# Building a Small Binder Against a Response Regulator Domain

The surface covered here is a continuous patch made of one exposed strand edge, the two helices beside it and the loose tail at the end of the chain. It belongs to a response regulatory domain-containing protein from *Hymenobacter*, and the sequence shown may be one domain of it. Such domains typically relay signals by being phosphorylated on an aspartate.

Target sequence: MLKLSSVLLVDDDPLTNDLNERLLQQLGVADQYLAATDGVAAFAALEQLSQQANPTSPVLVLLDVKMPGMDGLAFVEAYQQLPPAQQQAVVIVMHTSSMSSVDLGRIEALPIAGLVSKPLTEEKVDTILKLHYQRQFPAR

Starting binder, 64 residues: MSRSSRRSLTWYVGEAHGRLYLAVIRNGSPEPDLKLFVPAEVSEEVRRELEEFARELREEYEAQ

This is the structural model for those sequences.
């Protein structure tokens, strides 16, 4: 069974969070869904959620790149300070209005699973889940 | 209708920052809809597996 422990939706626009949560709930991808409009509150939630998760039933974070205060880059920096077991229980996908409007070089160097453009769609979710939870790649 | 929409997507594999990735782009778009990195070191074997994944996903969509 392919099911996330939780989804954490992080975007300073509450309408974006609401639309994404409704889509993900309709698809039934996780046991619980949380949303935050503030990166500090979102990180506190991630710290708690990641303690309850593991690599086979992880937390998926859909993370806005640009937010006031603690932005997406600062969020990932804080994530890197978590214990390795908690980091391994988290998959971060960044969510952006446009790939060309962000510093992809800097963002892609971070330990994230990838980027997805707004709006989130069933096809994008299906691809994320299949790549990160159904497929195993050879290790070196 | 939804089948028609799915045929307007292209999947491709690339490499950036020492990592392999899958990208999906809507035909006619100047930029991808998503770019996902694999959690593995770059190798011919990982690239081949990722390319097979992309082909399987495309076939799955086209079968619908």
């Amino acid at each position: 069974m392919l099911k996330l422990s939780s989804v954490l939706l992080v975007d300073d626009d509450p309408l974006t969070n609401d639309l994404n949560e409704r889509l993900l709930q309709q698809l039934g991808v996780a046991d619980q869904y949380l949303a935050a409009t503030d990166g500090v509150a979102a990180f506190a939630a991630l710290e708690q959620l990641s303690q309850q998760a593991n690599p086979t039933s992880p937390v998926l974070v859909l993370l806005d790149v640009k937010m006031p205060g603690m932005d997406g880059l600062a969020f990932v920096e804080a994530y890197q300070q978590l214990p390795p077991a908690q980091q391994q229980a988290v998959v971060i996908v960044m969510h952006t209005s446009s790939m060309s409007s962000v510093d992809l070089g800097r963002i892609e160097a971070l330990p994230i699973a990838g980027l997805v453009s707004k709006p989130l769609t069933e096809e994008k979710v299906d691809t994320i889940l299949k790549l990160h939870y159904q497929r195993q790649f050879p290790a070196r | 209708m939804s089948r028609s929409s799915r045929r307007s997507l292209t999947w491709y594999v690339g490499e950036a920052h020492g990592r392999l990735y899958l990208a999906v782009i809507r035909n006619g778009s100047p930029e991808p809809d998503l770019k996902l990195f694999v959690p593995a070191e770059v190798s011919e074997e990982v690239r081949r597996e990722l390319e097979e994944f992309a082909r399987e996903l495309r076939e799955e969509y086209e079968a619908q």

The binder's third strand, D33 to F37, paired backbone to backbone with target residues A113 to S117. From that strand, L34 and L36 faced the target helix containing T127, I128 and L131, while K35 formed a salt bridge with target E108. The binder's second helix ran past the same target helix and onto the tail, with F53 against K130, L131 and R135, and L50 against F137. E49 and E56 paired with R135, and E60 with K130. At the other end, binder loop residue E31 met target S98, M99 and S100.

Every pose and every ranking below was computed by a structure prediction model scoring the interface; none has been tested by experiment.

## Round 1: L to F at position 57

The substitution was L to F at position 57, and it came out far behind the starting design in the prediction. L57 sits on the binder's second helix, where it rested against target T127. With phenylalanine there, the model no longer placed the binder reliably, so there are no new contacts to read. Phenylalanine is bulkier than leucine, and I infer that this close-set spot had no room for the ring. The start remained the incumbent.

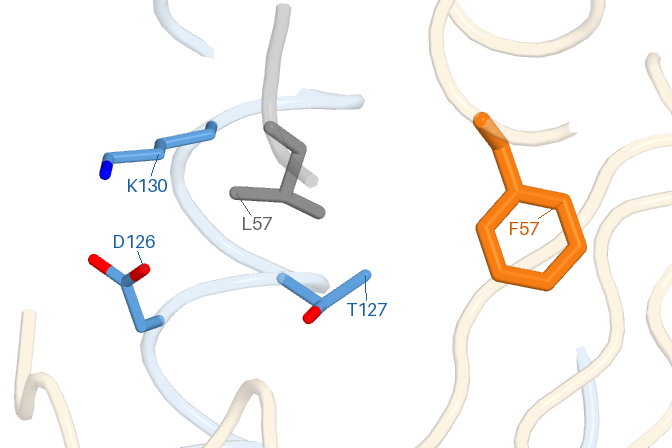
L57 (gray) and F57 (orange) of the binder near target residues D126, T127 and K130 (blue), with the variant laid onto the earlier design's pose. Only one of the repeated predictions is pictured each time, with dashes for its possible hydrogen bonds; some don't hold up in repeat predictions, and the text doesn't count them.

## Round 2: E to N at position 31, P to I at position 32

This round paired E to N at position 31 with P to I at position 32, and ranked about level with the incumbent, which stayed in place. Both residues are in the loop before the third strand. E31 had hydrogen-bonded to target S98 and S100 and lain against M99; the shorter N31 kept only a glancing touch on M99. I32 made firmer contact with M99 than the proline had. A plausible inference is that the added nonpolar contact offset the lost polar ones, though the two changes were never separated.

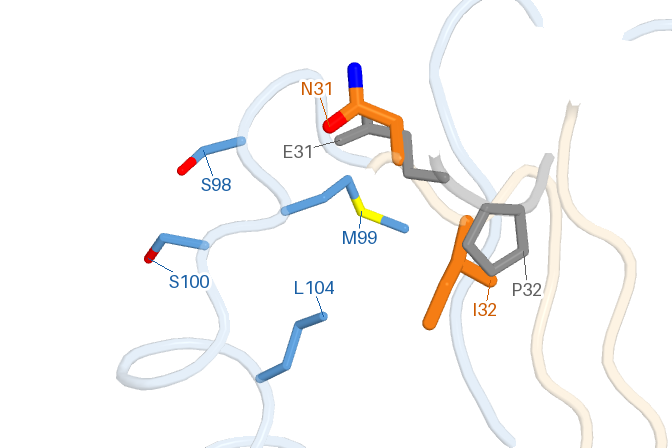
Binder substitutions E31N and P32I beside target residues S98, M99, S100 and L104.

## Round 3: R to W at 19, P to I at 32, L to T at 34, V to F at 38

Four substitutions went in together: R to W at position 19, P to I at 32, L to T at 34 and V to F at 38. The result ranked far worse, and the incumbent stood. R19, on the second strand, had used its side chain to hydrogen-bond the backbone of target I112; W19 reached the backbone of E108 instead. T34 held on to V116 but lost T127, and F38 moved from F137 to L131 and R135. Threonine is smaller and more polar than leucine, which probably suited this greasy part of the strand poorly. Nothing here isolates that effect from the other three.

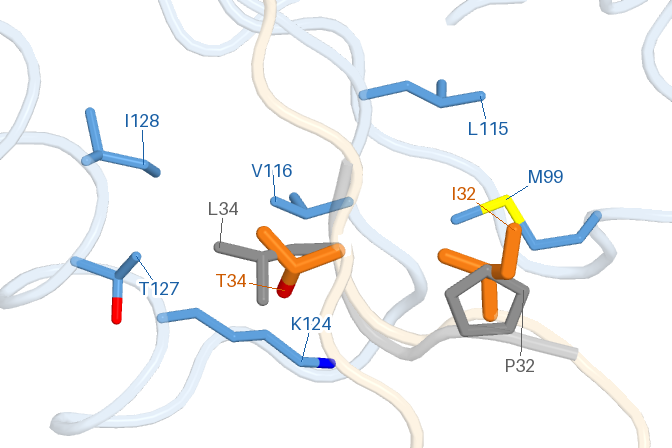
Binder substitutions L34T and P32I, with target residues M99, L115, V116, K124, T127 and I128.

## Round 4: E to Q at position 31

E to Q at position 31, made alone, came out ahead in the prediction and became the new incumbent. In the loop, E31 had hydrogen bonds to S98 and S100 and to the backbone of M99. Q31 showed none of these and simply lay against M99 and S100. Elsewhere, the backbone of binder E49 gained a hydrogen bond to R135. On paper the glutamate had the richer set of contacts, so the contacts do not explain the gain.

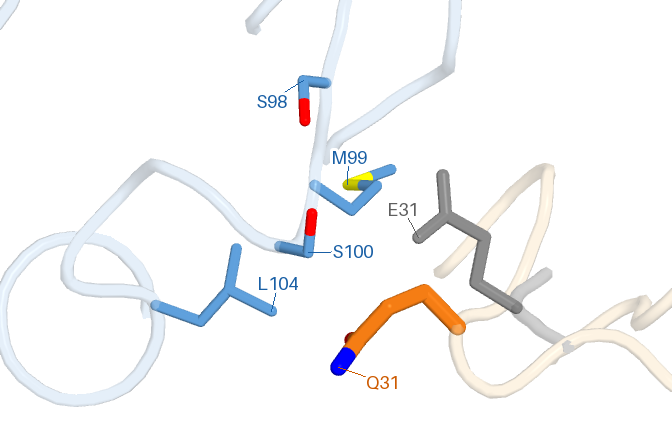
Binder substitution E31Q facing target residues S98, M99, S100 and L104.

## Round 5: H to N at 17, Q to E at 31, E to A at 49, E to A at 60

This combination was H to N at position 17, Q to E at 31, E to A at 49 and E to A at 60. It fell far behind, so Q31 was kept. Restoring E31 brought back hydrogen bonds to S98 and S100, but the other sites thinned out. H17, in a loop, had covered target G105, E108 and A109, and N17 only grazed the first two. On the second helix, A49 gave up the salt bridge with R135, and A60 lost the one with K130. Asparagine is smaller than histidine and has no ring, so I infer that it filled the G105 to A109 patch less well; the share of each change is unknown.

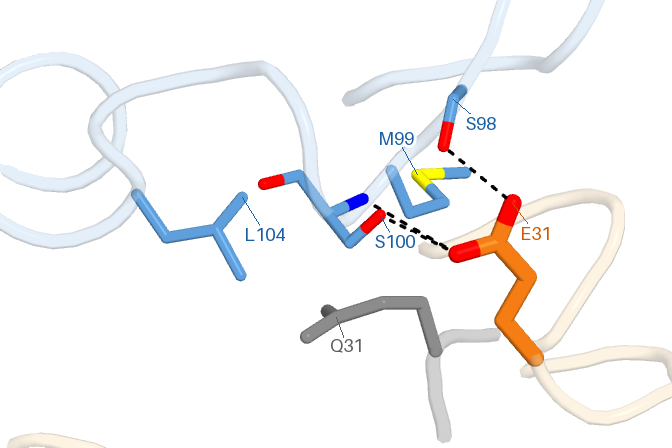
Binder substitution Q31E near target residues S98, M99, S100 and L104.

## Round 6: E to Q at position 49, E to W at position 60

With E to Q at position 49 and E to W at position 60, the design ranked about the same, and the incumbent was retained. Both residues are on the second helix. Q49 lost its hold on R135, F137 and P138, and W60 no longer paired with K130, merely brushing it and D126. Two salt bridges disappeared with little predicted cost. The contacts give no clear reason, though they do suggest that neither charge pair is indispensable.

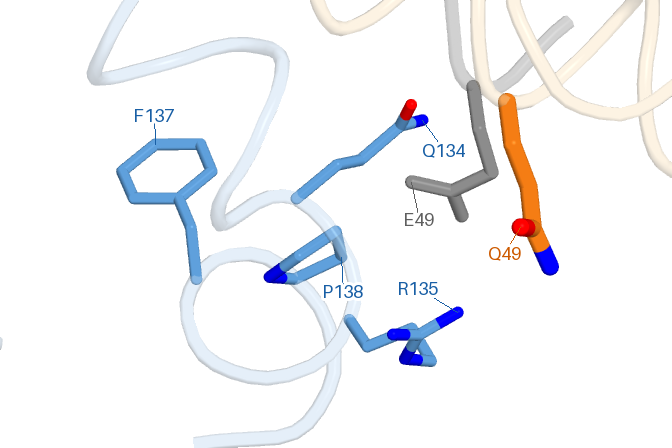
Binder substitution E49Q alongside target residues Q134, R135, F137 and P138.

## Round 7: D to A at 33, K to M at 35, L to Y at 36, E to D at 49

Here D to A at position 33, K to M at 35, L to Y at 36 and E to D at 49 were tried together. The design ranked worse and was not carried forward. A33 kept the backbone pairing with target S117. M35 kept its backbone bond to L115 but dropped the salt bridge with E108, leaning on M99 and L104 instead. Y36 exchanged T127 for A113, and D49 lost R135. Methionine cannot answer the charge of E108, which is a likely part of the loss, but no single change can be blamed.

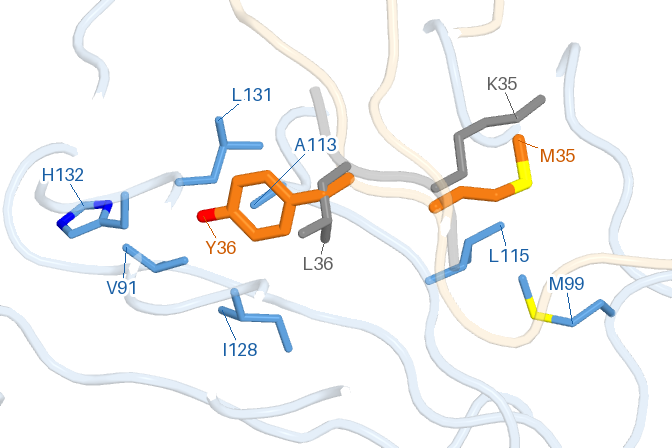
Binder substitutions L36Y and K35M among target residues V91, M99, A113, L115, I128, L131 and H132.

## Round 8: Q to N at 31, D to Q at 33, L to K at 36, L to F at 57

The substitutions were Q to N at position 31, D to Q at 33, L to K at 36 and L to F at 57. Together they ranked far worse, leaving the incumbent unchanged. The model gave no dependable placement, so only the old contacts can be discussed: Q31 on M99 and S100, D33 paired with S117, L36 against T127, I128 and L131, and L57 touching T127 and K130. L57F had already failed alone in the prediction and may account for much of this. L36K also put a charge where the target offers mostly nonpolar surface, but its own effect is hidden.

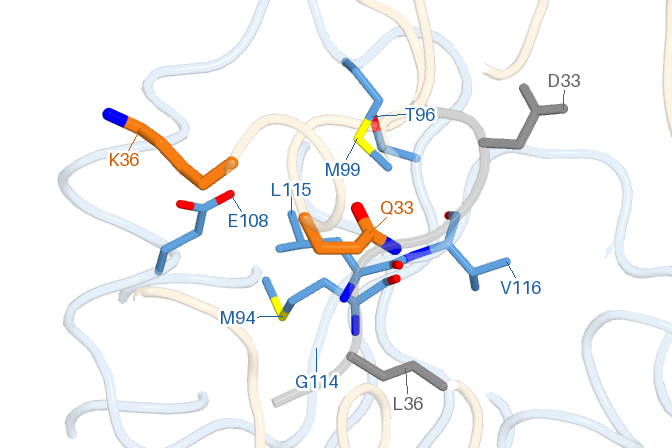
Binder substitutions L36K and D33Q near target residues M94, T96, M99, E108, G114, L115 and V116, with the variant laid onto the earlier design's pose.

## Round 9: L to V at position 34

L to V at position 34 was a single substitution, and it neither gained nor lost appreciable ground; the incumbent stayed. This third-strand residue had contacted V116, K124 and T127. The shorter valine still reached V116 and K124 but not T127. My inference is that a nonpolar side chain of either size serves here, with V116 as its main partner.

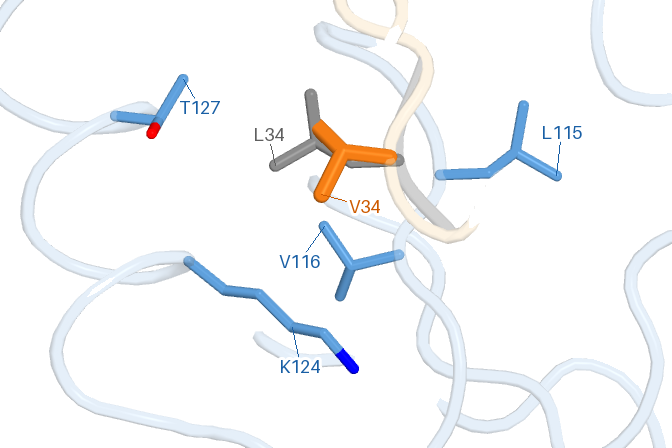
Binder substitution L34V with target residues L115, V116, K124 and T127.

## Round 10: E to L at 49, L to V at 50, F to L at 53, Q to H at 64

This round combined E to L at position 49, L to V at 50, F to L at 53 and Q to H at 64. It ranked about equal to the incumbent, which was kept. L49 lost the salt bridge with R135 but retained a backbone hydrogen bond to it and contact with F137. V50 still touched F137, and L53 still covered K130, L131 and R135. H64, near the chain end, made no lasting contact. The nonpolar replacements probably held their ground because this stretch of the target is itself partly nonpolar.

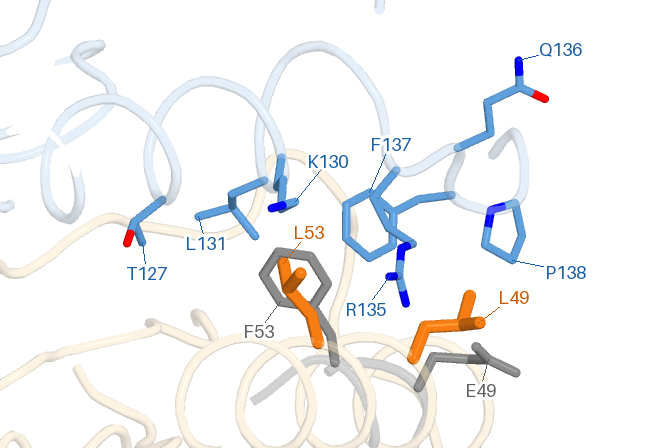
Binder substitutions F53L and E49L over target residues T127, K130, L131, R135, Q136, F137 and P138.

## Round 11: W to P at position 11, Q to D at position 31

W to P at position 11 and Q to D at position 31 were made together, and the pair ranked better, becoming the new incumbent. W11, on the first strand, had only brushed target T127, and P11 touched nothing. D31 kept the loop's contacts with M99 and S100. Elsewhere, R6 settled against E123 and the R19 side chain reached the backbone of L110. The local contacts hardly changed, so they do not say which substitution helped. D31 does show that a negative charge is tolerated in this loop.

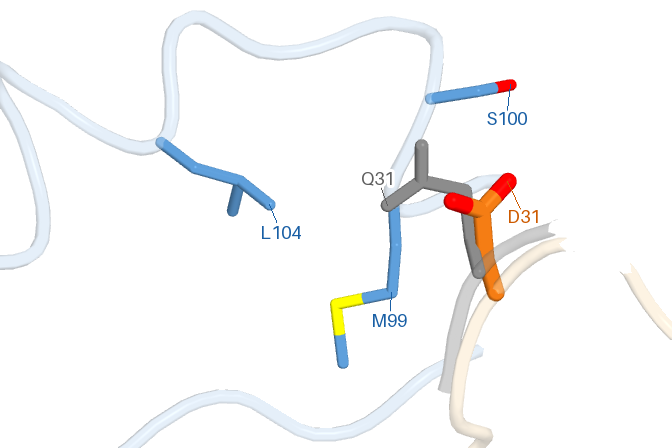
Binder substitution Q31D beside target residues M99, S100 and L104.

## Round 12: L to W at position 34

The lone substitution L to W at position 34 came out behind, and L34 was kept. W34 held the leucine's contacts with V116 and T127 and added K124. Around it, however, R6 lost E123, H17 lost G105 and P39 lost F137. Tryptophan is much larger than leucine, and I infer that fitting it in disturbed the rest of the interface.

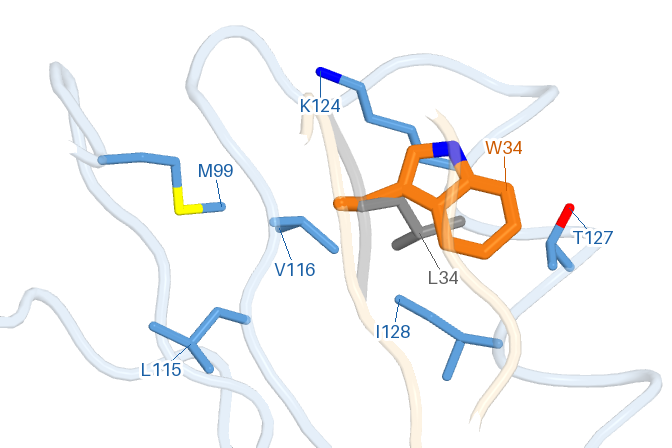
Binder substitution L34W among target residues M99, L115, V116, K124, T127 and I128.

## Round 13: Y to F at position 61

Y to F at position 61 made almost no difference to the ranking, and the incumbent held. Near the end of the second helix, Y61 had both hydrogen-bonded to target E123 and lain against it. F61 lost the hydrogen bond, having no hydroxyl, but kept the ring contact. The ring therefore probably matters more here than the hydroxyl.

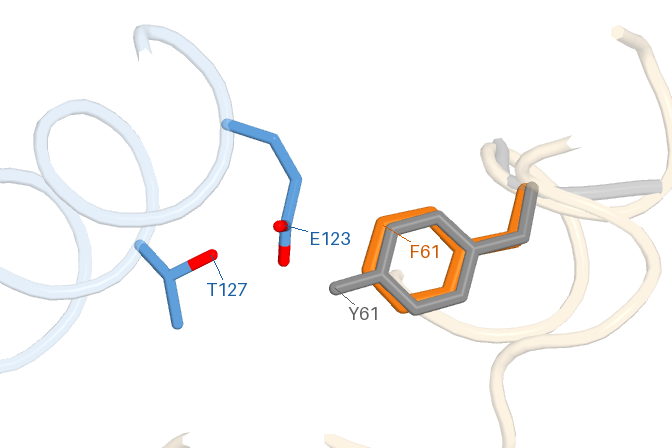
Binder substitution Y61F near target residues E123 and T127.

## Round 14: M to I at 1, E to I at 45, E to Y at 52, E to F at 60

Four substitutions, M to I at position 1, E to I at 45, E to Y at 52 and E to F at 60, gave a design that ranked worse and was set aside. I1 lost the terminal residue's contact with T121. On the second helix, I45 stayed against P138, Y52 still just grazed R135, and F60 gave up the salt bridge with K130. R6 also lost E123. Losing the K130 pair had cost little in round 6, so the contacts do not settle the cause.

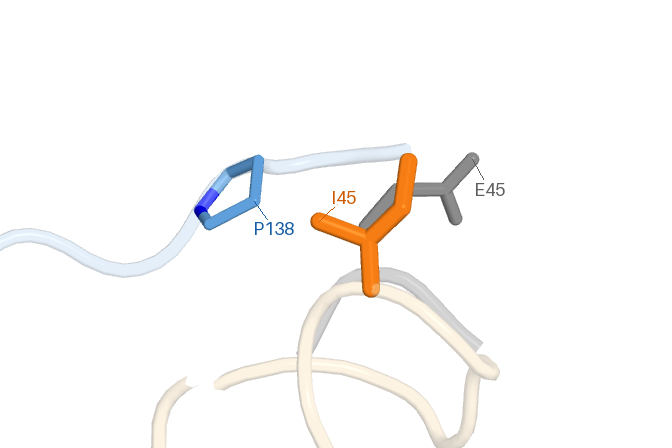
Binder substitution E45I facing target residue P138.

## Round 15: D to L at position 33, E to P at position 49

D to L at position 33 together with E to P at position 49 ranked behind the incumbent, which remained in place. L33 preserved the backbone pairing with S117 but no longer touched K124. P49 kept F137 and lost the salt bridge with R135. Proline disrupts helices, and position 49 lies within one, so that is a likely contributor, though D33L was never tested apart from it.

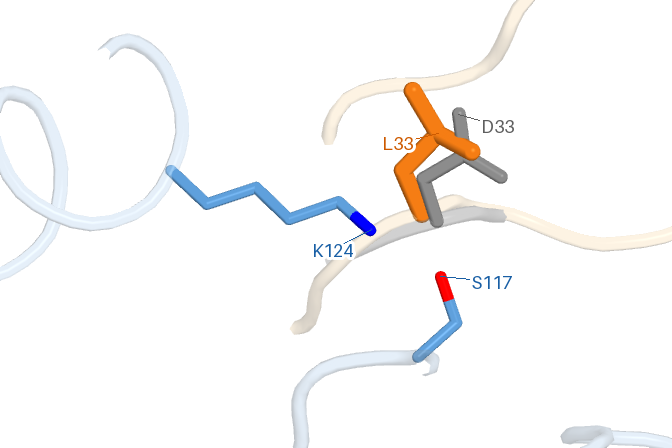
Binder substitution D33L with target residues S117 and K124.

## Round 16: M to N at 1, S to E at 4, D to S at 33, P to D at 39

The substitutions were M to N at position 1, S to E at 4, D to S at 33 and P to D at 39. This set came out ahead and replaced the incumbent. S33 kept both backbone hydrogen bonds with S117 while losing the aspartate's contact with K124. N1 merely skimmed T121, D39 let go of F137, and E4, on the first helix, touched nothing, as before. H17 gained a hydrogen bond to E108, and L34 reached I128. Serine is small and polar, which plausibly suits a position whose work is done by the backbone, but the gain belongs to the set.

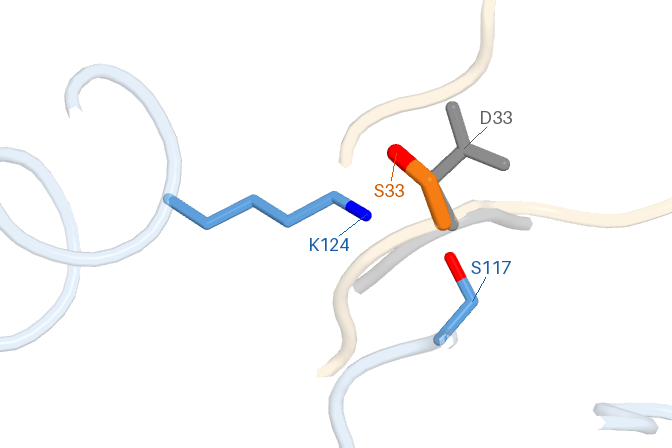
Binder substitution D33S near target residues S117 and K124.

## Round 17: R to Q at 19, L to M at 22, S to T at 33, L to I at 57

With R to Q at position 19, L to M at 22, S to T at 33 and L to I at 57, the design ranked far worse, and the round 16 design was kept. No trustworthy pose emerged. In the incumbent, R19's side chain had hydrogen-bonded the backbone of L110 and I112, S33 had paired with S117, and L22 and L57 had made only light contact near T127. Glutamine is shorter than arginine and uncharged, so it may not have replaced that reach, but the four effects cannot be separated.

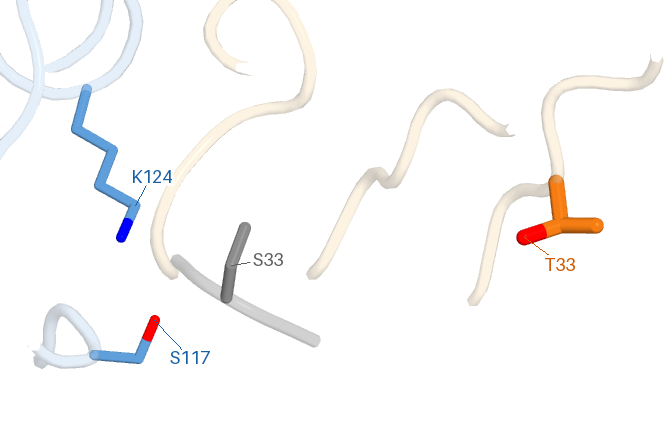
Binder substitution S33T by target residues S117 and K124, with the variant laid onto the earlier design's pose.

## The best design

The round 16 design finished as the overall best, ranking far better than the start in the prediction. It differs from the start by M1N, S4E, W11P, E31D, D33S and P39D.

Final sequence: NSRESRRSLTPYVGEAHGRLYLAVIRNGSPDPSLKLFVDAEVSEEVRRELEEFARELREEYEAQ

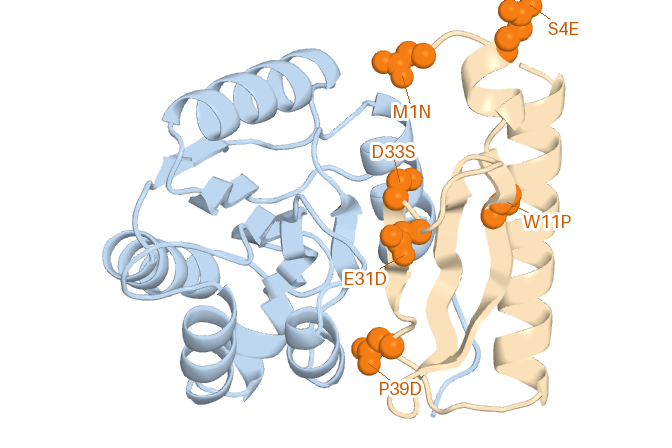
The whole final complex, with the target in pale blue, the binder in pale orange and the side chains that differ from the start as orange spheres.

## What this target wants from a binder

The predictions favor a strand laid along target residues A113 to S117. Position 33 pairs through its backbone, and serine there was part of the best design; alanine, leucine, glutamine and threonine all appeared in sets that lost ground. Position 34 wants a mid-sized nonpolar side chain against V116: leucine and valine ranked alike, tryptophan ranked worse, and threonine fell within a losing set. Lysine at 35 answers the charge of E108, and leucine at 36 covers T127, I128 and L131; their replacements were tested only in losing combinations.

On the second helix, leucine at 57 is the residue to leave alone. Phenylalanine failed there by itself, and isoleucine was in a set that failed. Position 53 accepts phenylalanine or leucine over L131 and R135, position 50 leucine or valine against F137, and position 61 an aromatic ring beside E123. The acids at 49 and 60 pair with R135 and K130, but the predictions do not make either essential. Proline at 49 is best avoided, with the caution that it was tested alongside another change.

At the edges, arginine at 19 reaches the backbone of L110 and I112, and both sets that replaced it fell far behind. Histidine at 17 covers G105, E108 and A109, and the one set that changed it also lost heavily. In the loop at 31, glutamine beat glutamate outright and aspartate was carried in the best design, so a short or uncharged polar residue against M99 and S100 is the better-supported choice, even though glutamate showed more hydrogen bonds. On this target, a longer list of contacts did not reliably mean a better predicted rank.